# A minibinder against ribulose-bisphosphate carboxylase from Ochrophyta

A tryptophan on a helix is the landmark of this site on ribulose-bisphosphate carboxylase from Ochrophyta. Around it lie lysine- and arginine-bearing loops, tyrosines on strands and both ends of the target chain.

Target sequence: MPLVKLFAQKTLSKPINLSSLQSKLCAIWNTKPNTTKLILTRVDDWTDESFQEDVYVDIRAYGKPERTREMVLDGMNKVQDAFKTEGLIANVRLETYEGERYFHVPPKET

Starting binder, 73 residues: SIIMRVIITLADMKEIFGPYGPLEYDADKAEAILLKRFGVTKKAADRFFEYSHYYYAEAERNGYVIFEFDANQ

Predicted starting complex, target first:
């Protein structure tokens, strides 16, 4: 599943509903529910920039050549819109990885 | 417990997920293939989709992946 890292300043007073955002992101990609991992990190500060964003959104996802640049950017715009429906201005970035360079040791059942 | 092992080839993965890989697919179609063709339990299918990028990557690297699950869960 894709990993979505969210960064927000501790001073942000707007609510961030991770469960609602997760559902919206899964719907954008039509994946099984709960198959997009969101991790929220609240930070003390960041450098001020010219953009007025509430959340930095950093996405790491499986890349395929069949997913064109236009498809990727369309998905990123839909992510930004999903945050907008929650009252959040999102700055969205996305990087892809190839399967050959993806390594994972899944947790073991106990 | 009865541990089942199924072989899922890269060709199977492309049928399950379609051309765009495990990031974007038809969830209902993908699940139906696991349940009906491979005899995967619902609980095991949920785990397969949770770790779909891992299983897909293994199939791309090796041509297949072995998926294990408890047939009684």
């Amino acid at each position: 599943m894709p990993l979505v890292k969210l960064f927000a300043q501790k001073t942000l007073s707007k609510p961030i509903n991770l469960s609602s955002l997760q559902s919206k992101l899964c719907a954008i990609w039509n994946t099984k529910p709960n198959t997009t991992k969101l991790i929220l990190t609240r930070v003390d500060d960041w450098t001020d920039e010219s953009f007025q964003e509430d959340v930095y959104v950093d996405i790491r996802a499986y890349g395929k050549p069949e997913r064109t640049r236009e498809m990727v950017l369309d998905g990123m715009n839909k992510v930004q819109d999903a945050f907008k429906t929650e009252g959040l201005i999102a700055n969205v970035r996305l990087e892809t990885y190839e399967g050959e360079r993806y390594f994972h040791v899944p947790p073991k059942e106990t | 417990s009865i541990i089942m092992r199924v072989i899922i080839t890269l060709a199977d993965m492309k049928e399950i997920f379609g051309p765009y890989g495990p990031l974007e697919y038809d969830a209902d179609k993908a699940e139906a293939i696991l349940l009906k063709r491979f005899g995967v339990t619902k609980k095991a299918a949920d785990r397969f989709f949770e770790y779909s990028h891992y299983y897909y990557a293994e199939a791309e690297r090796n041509g297949y992946v072995i998926f294990e699950f408890d047939a009684n869960q």

All structures and binding outcomes here are computed, not measured. Each candidate edits the current lead, the best binder so far, and is compared with it. Edited residues belong to the binder, and the partners they contact belong to the target.

## Proline in place of Ala27, aspartate in place of His53

Ala27, in the binder's second helix, touches target Thr31 and Lys32 and shares a backbone hydrogen bond with Asn30. His53, in the third helix, lies against Met1, Pro2, Tyr62 and Tyr102 and hydrogen-bonds to Tyr97. The predicted outcome for the pair is a gain, and both edits carry forward.

Pro27 loses the backbone bond but rests against the same loop. Asp53 keeps the Tyr97 bond and adds one to the Met1 backbone. A carboxylate plausibly suits the positive amino terminus, though neither edit is isolated.

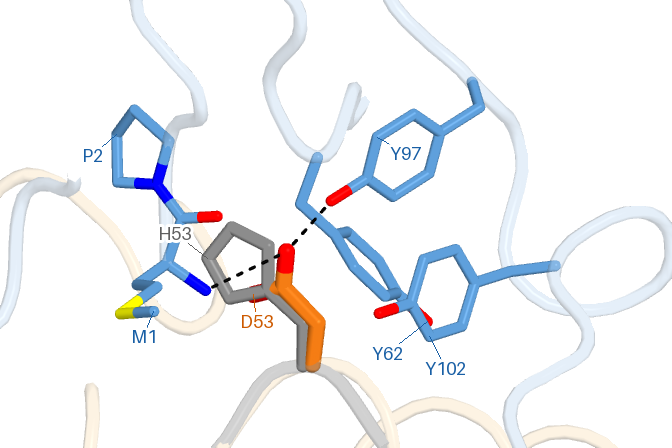
Aspartate in place of His53 beside Met1, Tyr62, Tyr97 and Tyr102, with the old side chain gray, the new one orange and target residues blue. Here and below, any dashes link polar atoms that lie close in one sampled model; the text goes by what most predictions agree on, which may be fewer bonds.

## Methionine in place of Glu31

Glu31, in the second helix, forms a salt bridge with target Lys32. When methionine is introduced, predicted binding weakens. Met31 still touches the lysine but cannot pair with its charge, the likely cost.

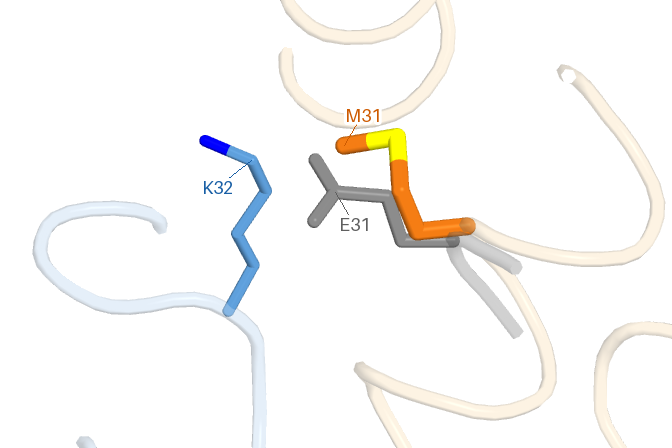
Methionine in place of Glu31, beside target Lys32.

## Aspartate in place of Tyr25, glutamine in place of Asp53

Loop residue Tyr25 covers target Thr31 and Lys32 and hydrogen-bonds to Asn30 and the Lys32 backbone. Asp53 bonds to Met1 and Tyr97. Predicted affinity is severely compromised. No reliable bound arrangement emerges, perhaps because two separate anchors change at once.

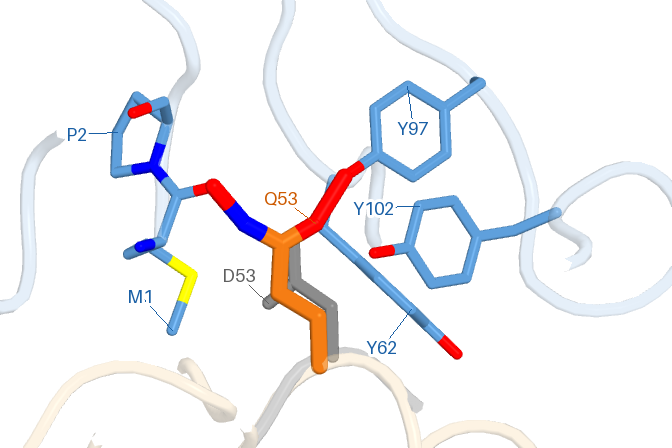
Glutamine in place of Asp53, with target Met1, Tyr62, Tyr97 and Tyr102.

## Methionine in place of Leu23, glutamine in place of Ala57

Leu23, in the loop, nestles among target Pro2, Trp29 and Arg67, while helical Ala57 meets Tyr62, Gly99 and Tyr102. This candidate shows a large loss in predicted affinity. Its placement is uncertain. Glutamine may crowd a space that suits alanine, but methionine could also contribute.

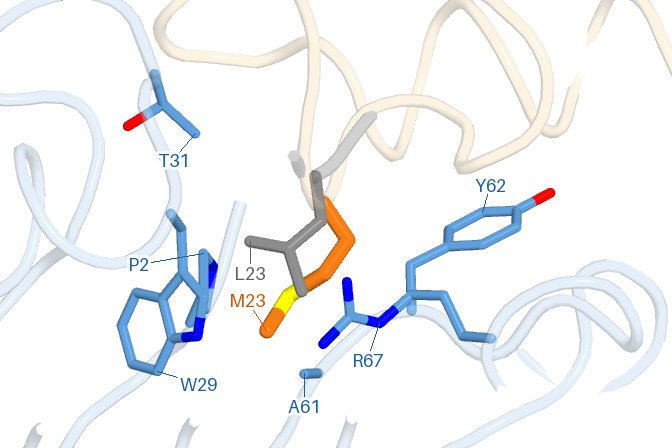
Methionine in place of Leu23, with target Pro2, Trp29 and Arg67.

## Histidine in place of Pro27, tyrosine in place of Arg61

Pro27 rests against target Asn30, Thr31 and Lys32. Arg61, in the third helix, hydrogen-bonds to the backbone of Gly99 and Tyr102. Relative to the current lead, the pair makes the modelled interaction much weaker. There is no dependable complex to inspect, but tyrosine may be unable to reproduce arginine's bonds.

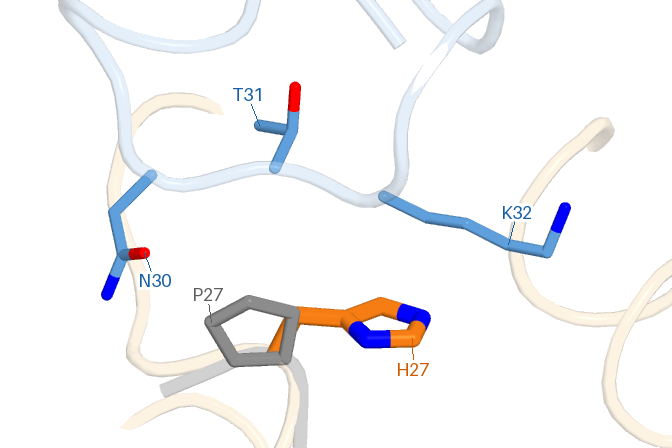
Histidine in place of Pro27, with target Asn30, Thr31 and Lys32.

## Alanine in place of Glu50, serine in place of Asp53

Glu50, in the third helix, only grazes target Met1 and Thr35, whereas Asp53 bonds to Met1 and Tyr97. The computed outcome is a loss. Ala50 remains marginal, and Ser53 keeps the bonds but no longer nestles against Met1 or Tyr97. Reduced contact or either missing charge could be responsible.

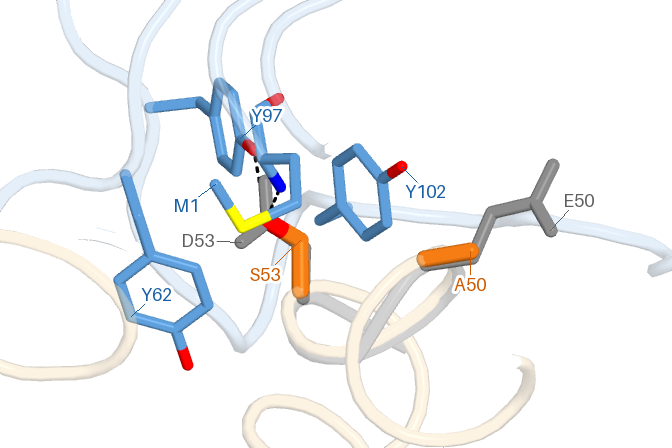
Serine in place of Asp53 and alanine in place of Glu50, with target Met1, Tyr62, Tyr97 and Tyr102.

## Lysine in place of Pro27

Pro27 lies along the target loop from Asn30 to Lys32. With lysine introduced, predicted binding is essentially unchanged, and proline stays. Lys27 touches the same residues and restores the backbone bond to Asn30, suggesting that proline's ring is not essential.

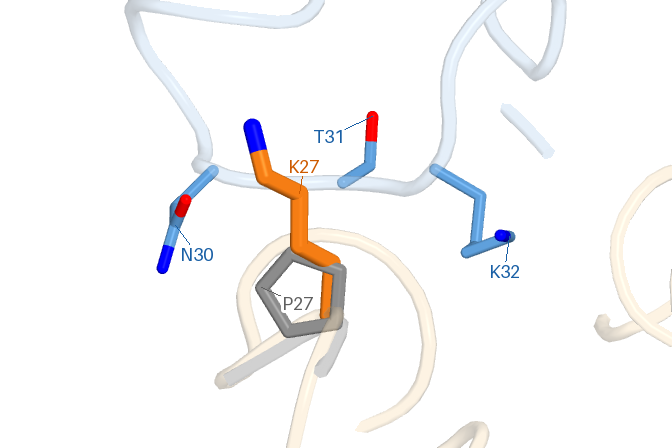
Lysine in place of Pro27, with target Asn30, Thr31 and Lys32.

## Leucine in place of Phe49

Phe49, in the third helix, leans against target Lys32. With leucine, expected affinity is badly compromised. Leu49 still touches the lysine, but binder Glu24 and Tyr25 lose hydrogen bonds to the target backbone. The flat ring may both cushion the lysine and support the binder's loop.

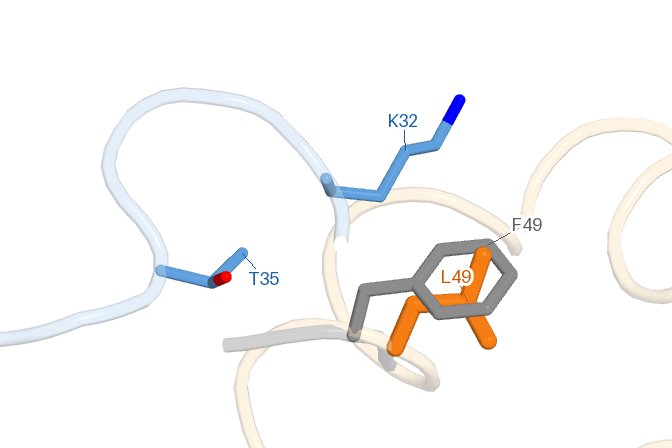
Leucine in place of Phe49, with target Lys32 and Thr35.

## Tryptophan in place of Asp53, methionine in place of Tyr56

Asp53 sits among target Met1, Tyr62, Tyr97 and Tyr102, and Tyr56, a helical turn away, touches Tyr62. The candidate suffers a large loss in computed affinity. It finds no credible bound position. Tryptophan may overfill the site, although the Tyr56 ring is also gone.

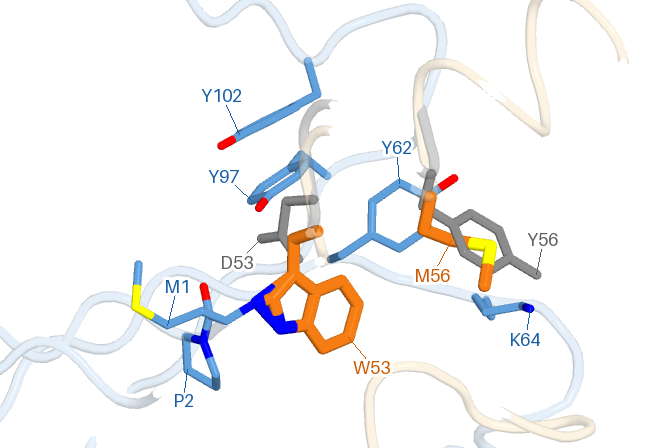
Tryptophan in place of Asp53 and methionine in place of Tyr56, with target Met1, Tyr62, Lys64, Tyr97 and Tyr102.

## Phenylalanine in place of Tyr25

Tyr25 covers target Thr31 and Lys32, with a side-chain hydrogen bond to the Lys32 backbone. Phenylalanine makes the predicted interaction weaker. Phe25 retains Thr31 but loses both the bond and the contact with Lys32, so the hydroxyl probably holds the ring in position.

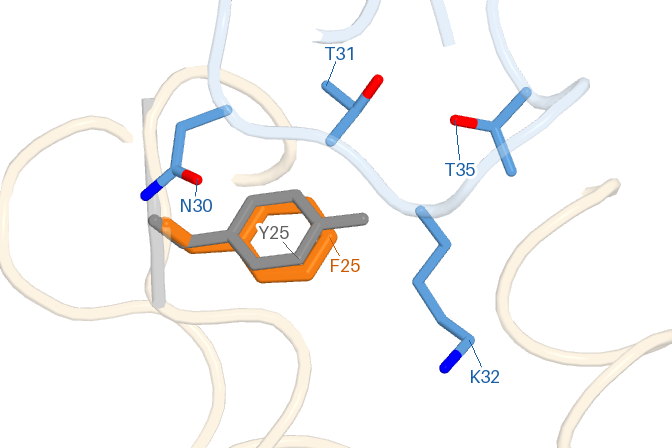
Phenylalanine in place of Tyr25, with target Asn30, Thr31, Lys32 and Thr35.

## Tryptophan in place of Glu24, histidine in place of Tyr54

Loop residue Glu24 touches target Trp29 and bonds to it backbone to backbone. Tyr54, in the third helix, meets His104 and Pro106. The modelled outcome is a gain, and both edits join the current lead.

Trp24 keeps those contacts, spreads onto Arg67 and Met71, and hydrogen-bonds to the Ile28 backbone. His54 keeps its partners and adds a bond to the His104 backbone. Each ring offers both a flat face and a hydrogen-bond donor, so either or both could help.

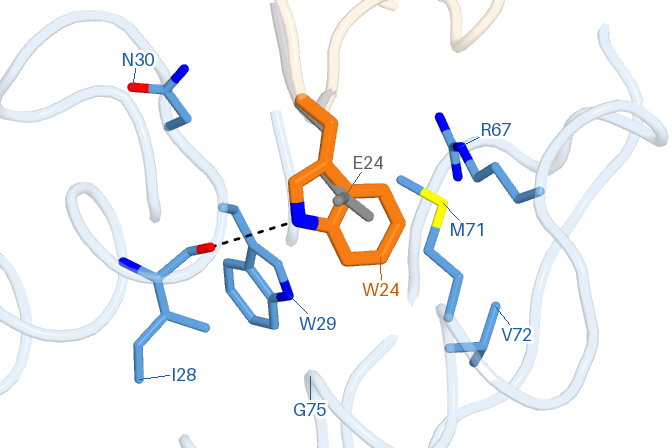
Tryptophan in place of Glu24, with target Ile28, Trp29, Arg67 and Met71.

## Tyrosine in place of Asp46, glutamine in place of Arg47

In the third helix, Asp46 has no steady partner, while Arg47 touches target Glu109 and bonds to the Pro107 backbone. When both edits are introduced, predicted binding weakens. Tyr46 reaches Asn34 and Thr35, but Gln47 merely brushes Thr110. Losing arginine's hold on the acidic tail may outweigh the new contacts.

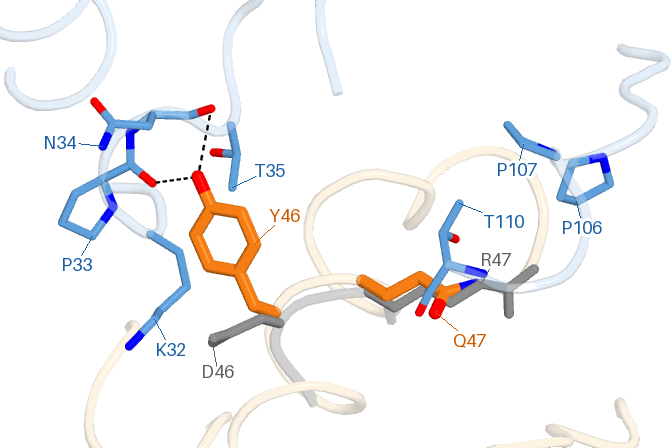
Glutamine in place of Arg47 and tyrosine in place of Asp46, with target Asn34, Thr35, Pro107 and Thr110.

## Histidine in place of Tyr20, valine in place of Asp53

Loop residue Tyr20 lies against target Glu66, Arg67 and Met71, and Asp53 bonds to Met1 and Tyr97. Predicted affinity is heavily compromised. His20 keeps the same partners, but Val53 loses its hydrogen bonds, and binder Ala57 slips away from Tyr62 and Tyr102. That makes nonpolar valine the likelier cause.

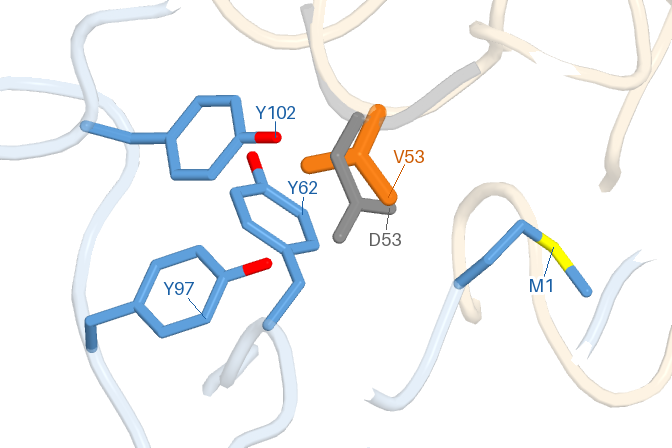
Valine in place of Asp53, with target Met1, Tyr62, Tyr97 and Tyr102.

## Methionine in place of Trp24, histidine in place of Phe69

Trp24 spans target Trp29, Arg67 and Met71 and bonds to Ile28. Phe69, on a strand, hardly reaches Glu109. This candidate shows a loss in modelled affinity. Met24 covers the same residues without the Ile28 bond, and His69 stays peripheral. The indole probably matters, though an effect of His69 cannot be excluded.

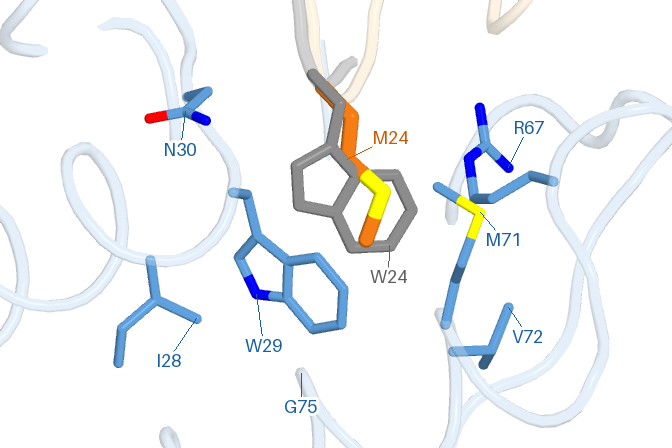
Methionine in place of Trp24, with target Ile28, Trp29, Arg67 and Met71.

## Asparagine in place of Asp53, methionine in place of Gln73

Asp53 bonds to target Met1 and Tyr97, while terminal Gln73 skims Glu109 and Thr110. The pair makes the computed interaction weaker. Met73 remains marginal, and Asn53 keeps the hydrogen bonds. Since asparagine nearly matches aspartate in shape, the missing charge is the likely explanation.

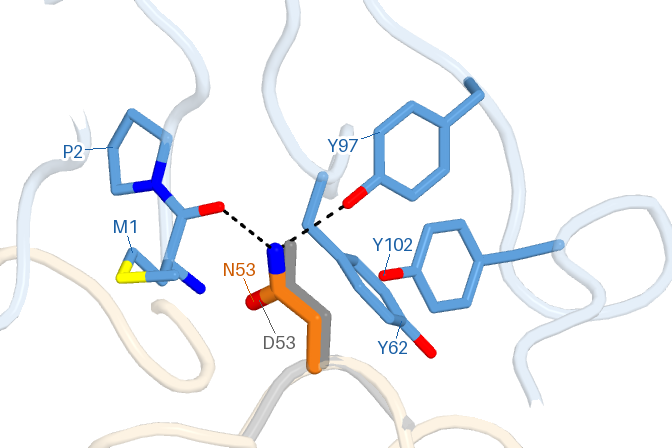
Asparagine in place of Asp53, with target Met1, Tyr62, Tyr97 and Tyr102.

## Valine in place of Leu23, histidine in place of Arg61

Leu23 contacts target Pro2, Trp29 and Arg67, and Arg61 bonds to the backbone of Gly99 and Tyr102. The predicted outcome is a loss. Val23 keeps its partners and adds Thr31, whereas His61 makes no lasting contact. Histidine is probably too short to replace arginine, although valine may share the cost.

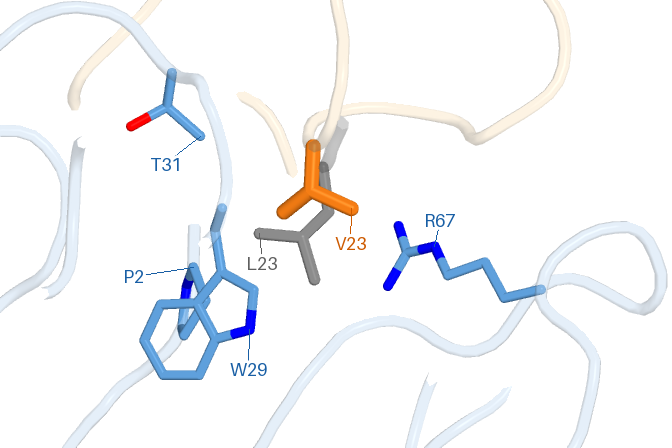
Valine in place of Leu23, with target Pro2, Trp29, Thr31 and Arg67.

## Glutamate in place of Tyr25, tryptophan in place of Ser52

Tyr25 grips the target loop from Asn30 to Lys32, while Ser52, in the third helix, only just reaches Met1. With both edits introduced, predicted binding weakens sharply. No trustworthy complex results. As with aspartate, an acid may be a poor substitute for the ring, and tryptophan could add crowding.

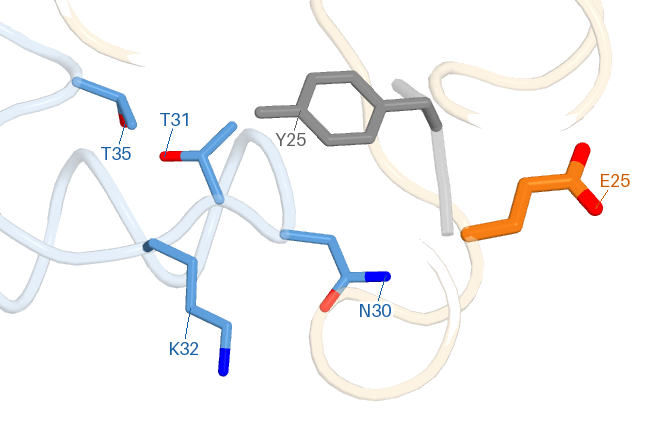
Glutamate in place of Tyr25, with target Asn30, Thr31, Lys32 and Thr35.

## Glutamine in place of Pro22

Pro22, in the binder's loop, touches target Tyr62. With glutamine, predicted affinity is improved, and the edit carries forward. Gln22 touches the same tyrosine, so the contacts do not explain the gain. Removing proline's backbone constraint may let the loop settle better.

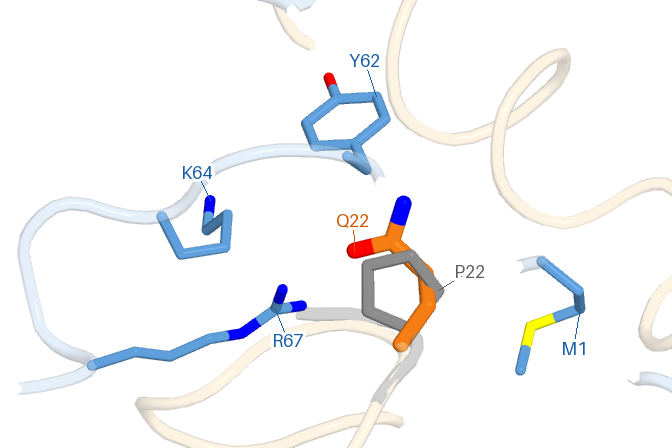
Glutamine in place of Pro22, with target Met1, Tyr62, Lys64 and Arg67.

## Tyrosine in place of Phe49, glutamine in place of Glu60

Phe49 rests against target Lys32. Glu60, in the third helix, hydrogen-bonds to Tyr62 and forms a salt bridge with Lys64. The candidate shows a large loss in predicted affinity. Its binding position is unresolved, and either the added hydroxyl or the lost charge could be the cause.

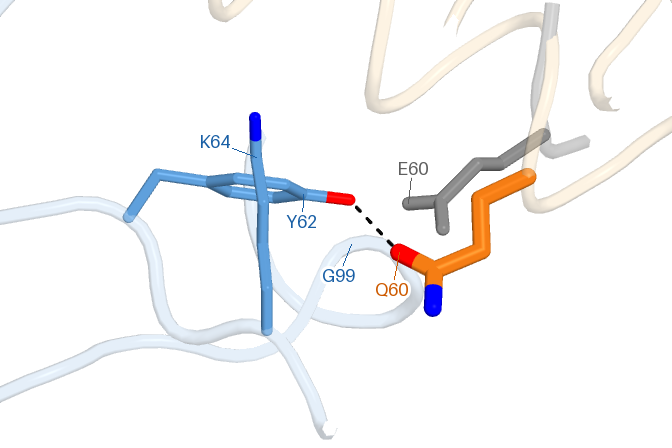
Glutamine in place of Glu60, with target Tyr62, Lys64 and Gly99.

## What this target wants from a binder

The best design carries Gln22, Trp24, Pro27, Asp53 and His54. It is predicted to bind far better than the starting binder, through a confidently modelled interface.

Final binder: SIIMRVIITLADMKEIFGPYGQLWYDPDKAEAILLKRFGVTKKAADRFFEYSDHYYAEAERNGYVIFEFDANQ

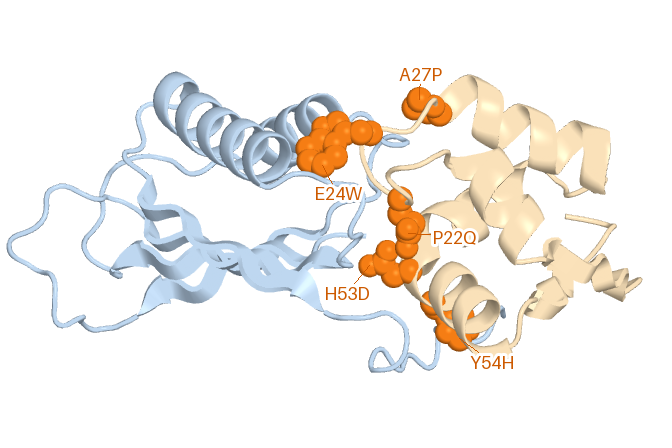
The final complex, with the target pale blue, the binder pale orange and side chains that differ from the start as orange spheres.

In the binder's loop, the predictions favor Trp24 against target Trp29 and Met71, and Tyr25 bonded to the Lys32 backbone: both are rings with a hydrogen-bond donor. Leu23 supplies hydrophobic contact, position 22 prefers glutamine to proline, and position 27 accepts proline or lysine. Target Lys32 is best served by an acid at binder position 31 and phenylalanine at 49.

Along the third helix, the predictions favor a short acid at 53, beside the target's amino terminus and Tyr97. They also support histidine at 54, a small residue at 57, glutamate at 60 and long arginines at 47 and 61, though all of this rests on paired edits.

The changes to avoid, on these predictions, are removing the ring or hydroxyl of Tyr25, making Phe49 aliphatic, neutralizing Glu31 or Asp53, and adding bulk where the third helix meets the target's tyrosines.